# Mutating a minibinder against an HTH merR-type domain-containing protein

The target is an HTH merR-type domain-containing protein from Myxococcaceae.

Target sequence: MPTRPAPRRPDAAPLRISELARAAGVGIPTLRFYERRKLLPPPRRTQSGYREYTPGDVTRVRFIRRSQELGFTLREVAAFLAMSDGRIPSPSEVETFAAAKLQAIDARVKDLQRMKRAIQKLLAQGGCPPDTACPVIASLGALPPAASTSRQQPTPRGVPGTSRNG

Starting binder: PNAARRRELAAAMLFFGFLFIIIDDMIDRARRALRRSRGGERREDLRRELRDLLAERARLEAQYEELRRAYRRLR

Here is the predicted structure of the unmutated complex.
Amino acid sequence: MPTRPAPRRPDAAPLRISELARAAGVGIPTLRFYERRKLLPPPRRTQSGYREYTPGDVTRVRFIRRSQELGFTLREVAAFLAMSDGRIPSPSEVETFAAAKLQAIDARVKDLQRMKRAIQKLLAQGGCPPDTACPVIASLGALPPAASTSRQQPTPRGVPGTSRNG
Amino acid sequence: PNAARRRELAAAMLFFGFLFIIIDDMIDRARRALRRSRGGERREDLRRELRDLLAERARLEAQYEELRRAYRRLR
């Protein structure tokens, strides 16, 4: 029998793959992809061979997802996870990474600032005052859904006034 | 004799800095979401998430401090 790993999981019940996916906000195919890429450690298995996951695995998947949302590549995320597991990158790898990441972040900040200014202009053209609720936005909840075209409509719904941005 | 090793430790500490940037962002987002939540299962999920992130942050900080002590022992 292999030696026991690090600290035992807490009292919480183990997680099945579907529960991990739900808790971390990702699909099961994404979890299987992370496993193939070795971003998740091999899970413990039941005597029937099913994967068991821990609350620590939820945190790890959330970390992977958020890192990607912040603009880190999967390769960079793998390096972060490897360091957390004790593998240290070389000084030249770190220096190259830091320089490239700063440049990429600066470019993204400039792009987001440009998009923010464009949206502010659009709202100003609609007469939206900065210090009150925008009348255009408020009226979108009162507009009926876009009329059905000649395409087959679903069954009639008593749809509440769901806003549509226009 | 220690210059190469000092560079290796400094680089490791810098790389840990990126880990802290990411996890601190996740903690800040969870805190903001918790302030906006009204209750129920979503609020409980956010509290669990925040607790788990803070525990991971503390674990990573302990690893960082080991590197920092090793760095300080060199000239």

All structures and outcomes here come from comparing computed predictions, not from measurements.

## I22T and L60F

Q: What do I22T, in the binder's first helix, and L60F, in its second, do?

A: They are predicted to weaken binding greatly, and neither is kept. Binder I22 sits among target F63, S67, L70, F72 and F80, while L60 only grazes target S84. The mutant cannot be placed reliably. Threonine may be too small and polar for this mostly hydrophobic pocket, though L60F could contribute.

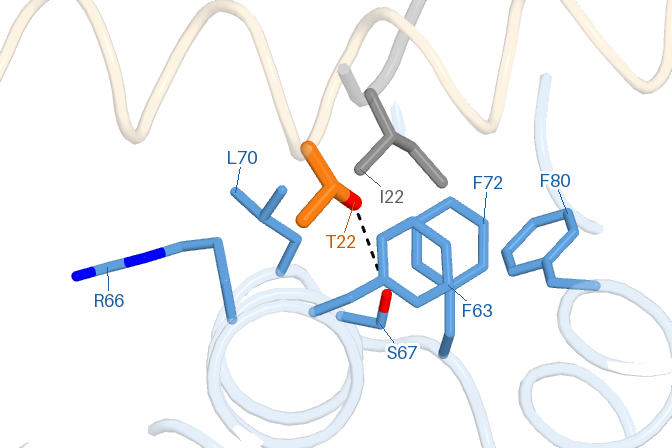
I22T beside target F63, L70, F72 and F80, with the old side chain gray, the new one orange and target residues blue. The close-ups each come from a single predicted structure, whose polar contacts are dashed; some don't hold up in repeat predictions, and the text doesn't count them.

## E8L and E49L

Q: What if E8L and E49L replace a glutamate on each binder helix?

A: The design ranks far lower than the start. Binder E8 lies against target P91, and E49 against target R62; with the leucines, no dependable binding mode emerges. Losing negative charge near an arginine may outweigh the added hydrophobicity.

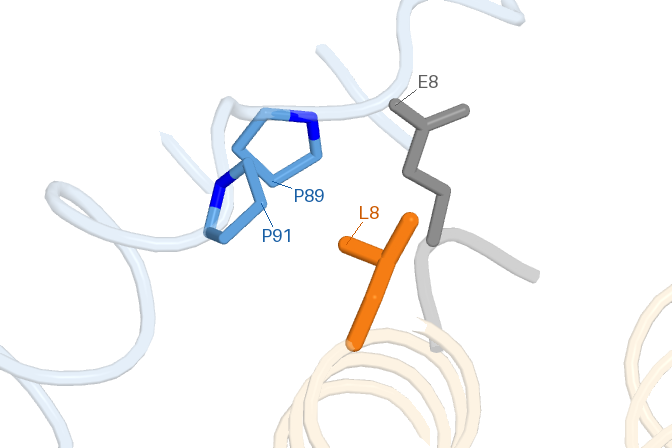
E8L with target P89 and P91.

## D25Y and R29W

Q: How do two aromatics on the first helix, D25Y and R29W, fare?

A: This is a much poorer predicted binder, with an uncertain placement. Binder D25 originally forms a salt bridge with target R66 and touches L70, while binder R29 holds a like charge near R66. Losing the bridge plausibly costs more than relieving that repulsion gains, or the rings may not fit.

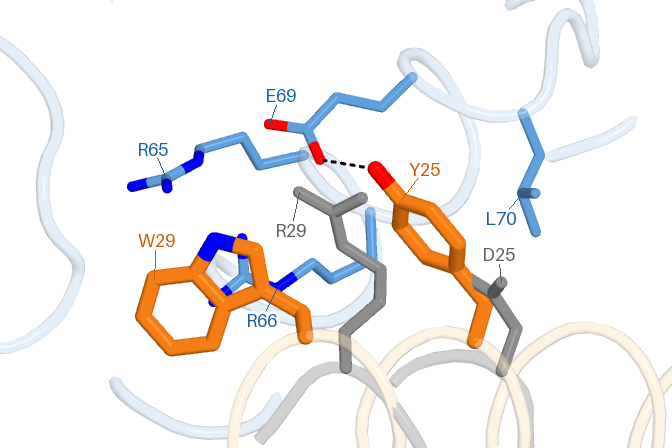
D25Y and R29W with target R65, R66, E69 and L70.

## I22F and L53F

Q: What comes of adding phenylalanines through I22F and L53F?

A: The pair is computed to be strongly unfavorable, so the start remains the best design so far. Binder L53, on the second helix, only brushes target T59, whereas I22 fills the pocket around target F63, F72 and F80. A ring may overcrowd it, but the modelled complex is too uncertain to confirm this.

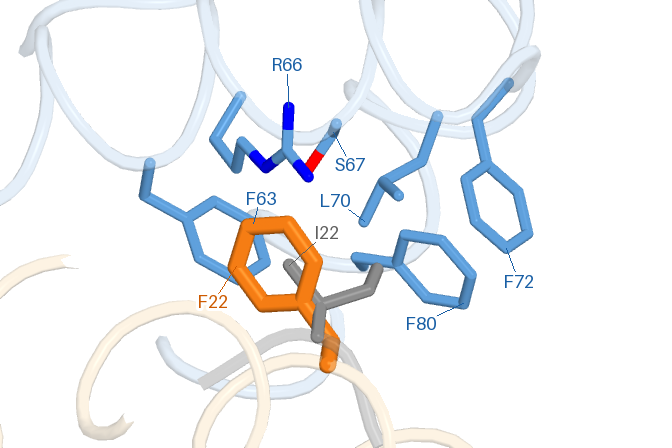
I22F laid onto the earlier design's pose, among target F63, L70, F72 and F80.

## F15W and R29N

Q: What happens with F15W and R29N, both on the first helix?

A: The design is predicted to bind more tightly, and both mutations are carried forward. Binder W15 keeps phenylalanine's contacts with target A79, F80, M83, P89, V94 and F97 and also reaches I88. Neutral N29 only skims target R66, removing the like-charge pairing. Broader packing, less repulsion or both may explain the gain, even though binder L19 loses target F80 and binder R59 loses its hydrogen bond to target S84.

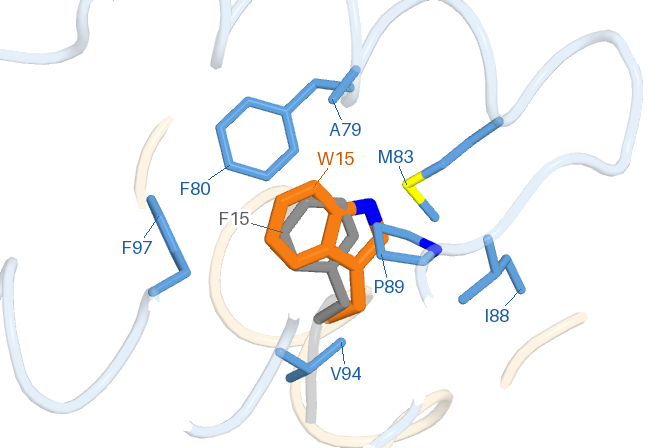
F15W among target F80, M83, I88, P89, V94 and F97.

## L19I and I23F

Q: How do L19I and I23F, a helical turn apart, affect the binder?

A: They are predicted to strengthen binding, giving a new best design so far. Binder I19 retains target F63 and M83 and regains F80. At position 23, isoleucine touches target F63, while phenylalanine reaches T59 as well. Both seem to fit the hydrophobic surface more fully, but their shares cannot be separated.

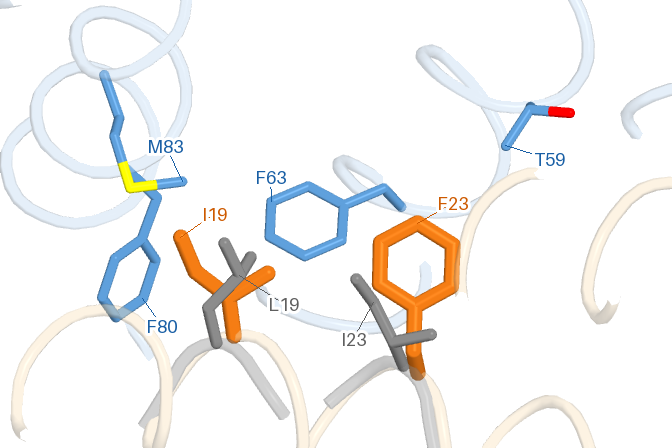
L19I and I23F with target T59, F63, F80 and M83.

## I22P and R48Q

Q: What is the effect of I22P with R48Q?

A: The design ranks far below the best design so far. Binder P22 keeps target F63 and S67 but loses L70, F72 and F80, and binder W15 loses target I88. On the second helix, Q48 gives up arginine's faint contacts with target R9 and D11. Proline probably underfills the pocket and, lacking a backbone NH, may distort the helix.

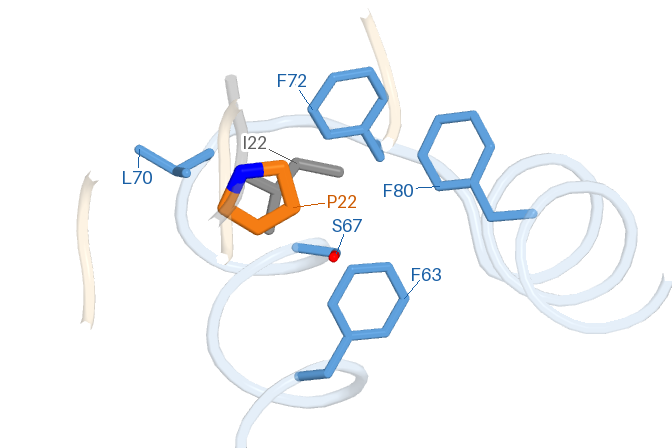
I22P with target F63, S67, L70, F72 and F80.

## F18Y and R51Q

Q: Where do F18Y and R51Q leave the design?

A: It is predicted to bind far more weakly, and both are dropped. Binder F18 rests on target F80, F97 and A98, while R51 has no lasting partner. The mutant has no trustworthy placement, but burying tyrosine's hydroxyl in a nonpolar patch is a plausible cost.

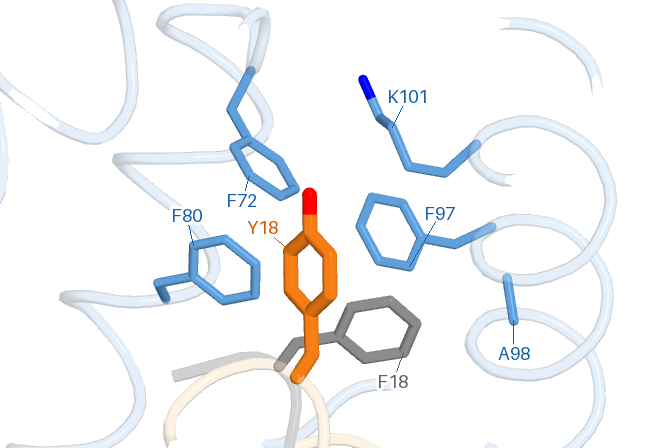
F18Y laid onto the earlier design's pose, near target F72, F80, F97, A98 and K101.

## I22H and M26E

Q: What about the polar mutations I22H and M26E on the first helix?

A: They are computed to be highly unfavorable and are discarded. The binder shifts to another pose, where H22 touches target I88 instead of isoleucine's pocket. Binder M26 lies along target R62, F63 and R66, but E26 finds no consistent contact. Despite those arginines, this region appears to need nonpolar packing.

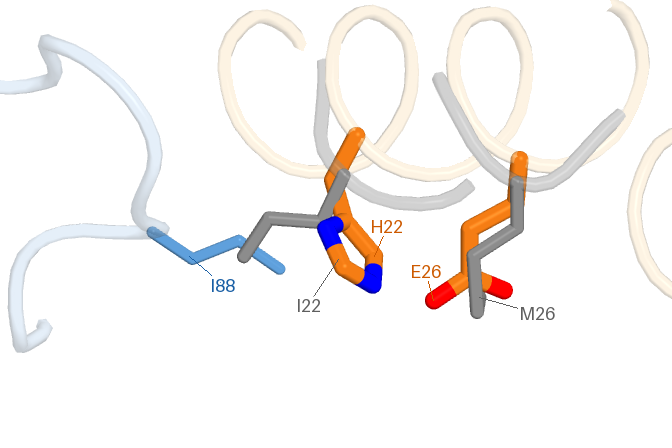
I22H and M26E with target I88, the old binder laid onto the new pose.

## F18L and R48V

Q: How does the binder respond to F18L and R48V?

A: It becomes a far poorer predicted binder, so neither stays. Binder L18 still meets target F80 and F97 but misses A98, and V48 loses the light touch on target R9 and D11. Binder W15, I22 and D25 also lose target I88, S67 and L70, respectively, suggesting looser seating along the helix.

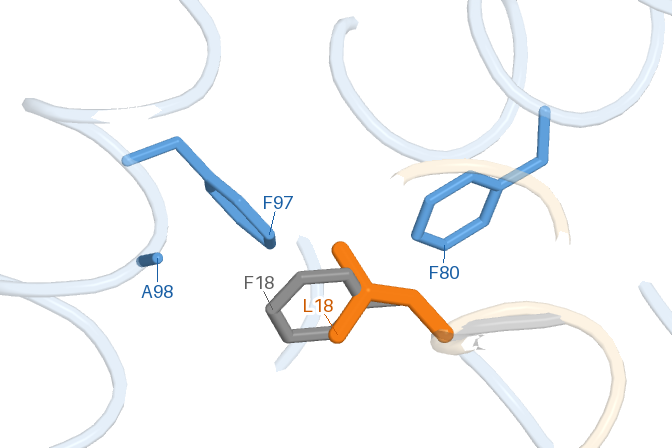
F18L with target F80, F97 and A98.

## F16Y and R51H

Q: What do F16Y and R51H bring?

A: Predicted binding is about the same, and the best design so far stands. Either ring at binder position 16 lies against target M83, and neither residue at 51 engages the target steadily. The added hydroxyl may be tolerated because it can face solvent.

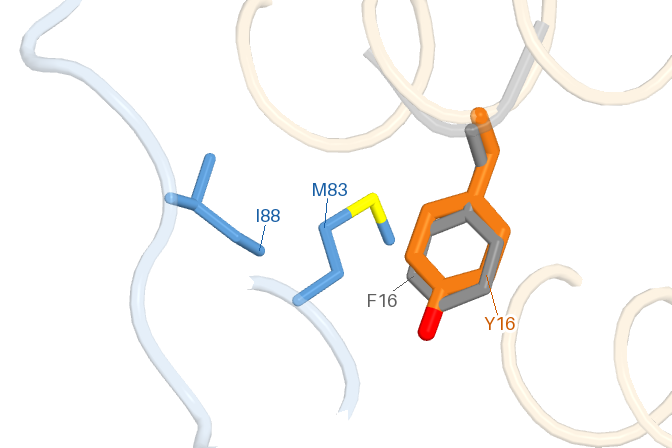
F16Y with target M83 and I88.

## R7S and E49Y

Q: What follows from R7S, early in the first helix, and E49Y, in the second?

A: The design ranks much lower and is set aside. Binder R7 forms a salt bridge with target E95 and leans on P91; serine loses the bridge and hardly reaches P91. Y49 still touches target R62, without glutamate's complementary charge. Binder F18 gains target F72, while W15 loses target I88. Lost electrostatic attraction at either mutated site is a likely cause.

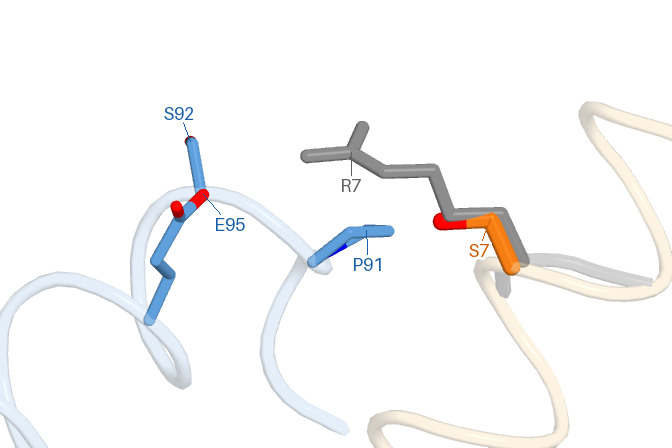
R7S with target P91, S92 and E95.

## F16W and M26Y

Q: How do the larger side chains of F16W and M26Y perform?

A: They are predicted to weaken binding sharply and are not adopted. Binder W16 keeps target M83, while Y26 keeps target R62 and R66 but loses F63. Binder F18 gains target F72, and I22 gains target R66. Flexible methionine may fit better than a rigid ring, but the contacts do not explain so large a drop.

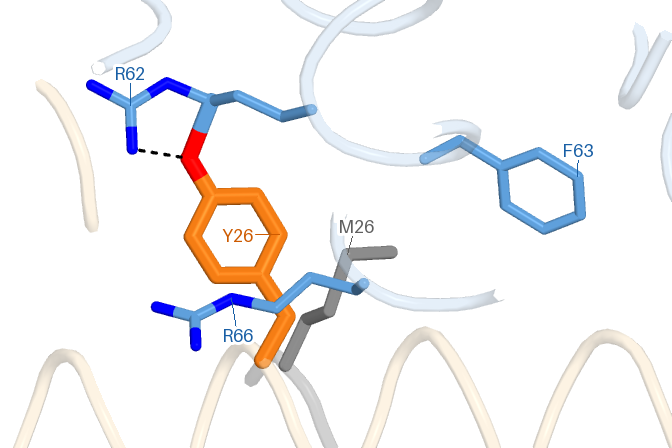
M26Y with target R62, F63 and R66.

## F18L and A70E

Q: What if F18L is paired with A70E, late in the second helix?

A: The result is computed to be very unfavorable and is rejected. Binder position 70 has no stable target contact before or after. L18 again misses target A98, and the same contacts with target I88, S67 and L70 vanish, although binder Q63 gains a hydrogen bond to the backbone of target S84. The repeated pattern implicates F18L, though it is never tested alone.

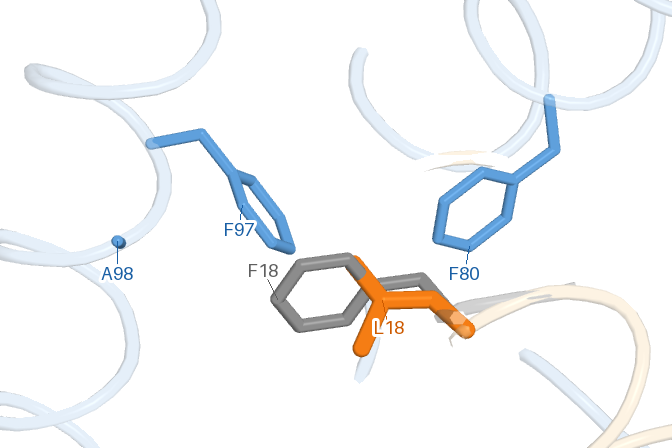
F18L beside target F80, F97 and A98.

## W15F and I19L

Q: What happens when W15F and I19L restore two starting residues?

A: The design is predicted to bind more weakly, so W15 and I19 stay. Binder F15 no longer reaches target I88, while L19 touches the same residues as I19. Binder I22 loses target S67, and F18 gains target F72. W15 and I19 thus help as a pair with F23 and N29 present, perhaps through tryptophan's longer reach.

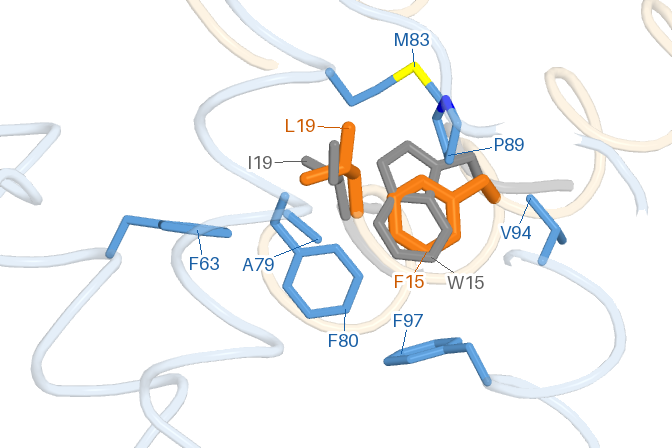
W15F and I19L with target F63, F80, M83, P89, V94 and F97.

## The final design

The best design overall carries F15W, L19I, I23F and R29N. It ranks far higher than the start, and its interface is predicted with confidence.

Final binder: PNAARRRELAAAMLWFGFIFIIFDDMIDNARRALRRSRGGERREDLRRELRDLLAERARLEAQYEELRRAYRRLR

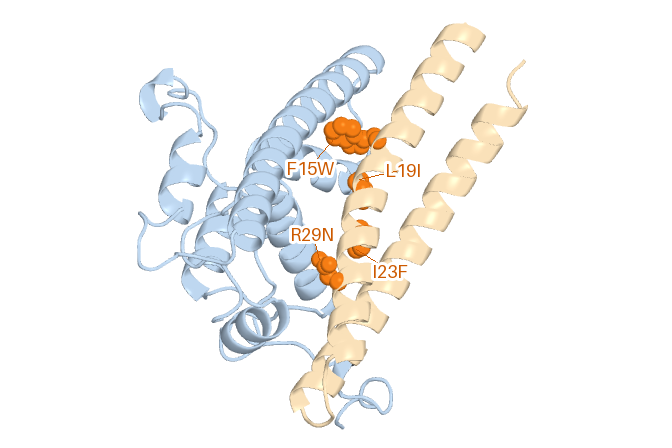
The final complex, with the target pale blue, the binder pale orange and side chains that differ from the start as orange spheres.

## What this target wants from a binder

The predictions favor a continuous hydrophobic face on the binder's first helix. W15 spans the target patch around M83, I88 and F97; F18 reaches target A98; I19 and F23 meet target F63; I22 fills the pocket by target L70, F72 and F80; and flexible M26 lies between target R62 and R66. Position 16 appears to accept phenylalanine or tyrosine.

Around this core, they favor complementary charges: binder R7 with target E95, D25 with target R66 and E49 near target R62, plus a small neutral residue at 29.

They disfavor designs with polar, aromatic or proline replacements at 22, leucine or tyrosine at 18, glutamate or tyrosine at 26, or the loss of those flanking charges. Because every mutation is tested with a partner, each single-position preference remains an inference.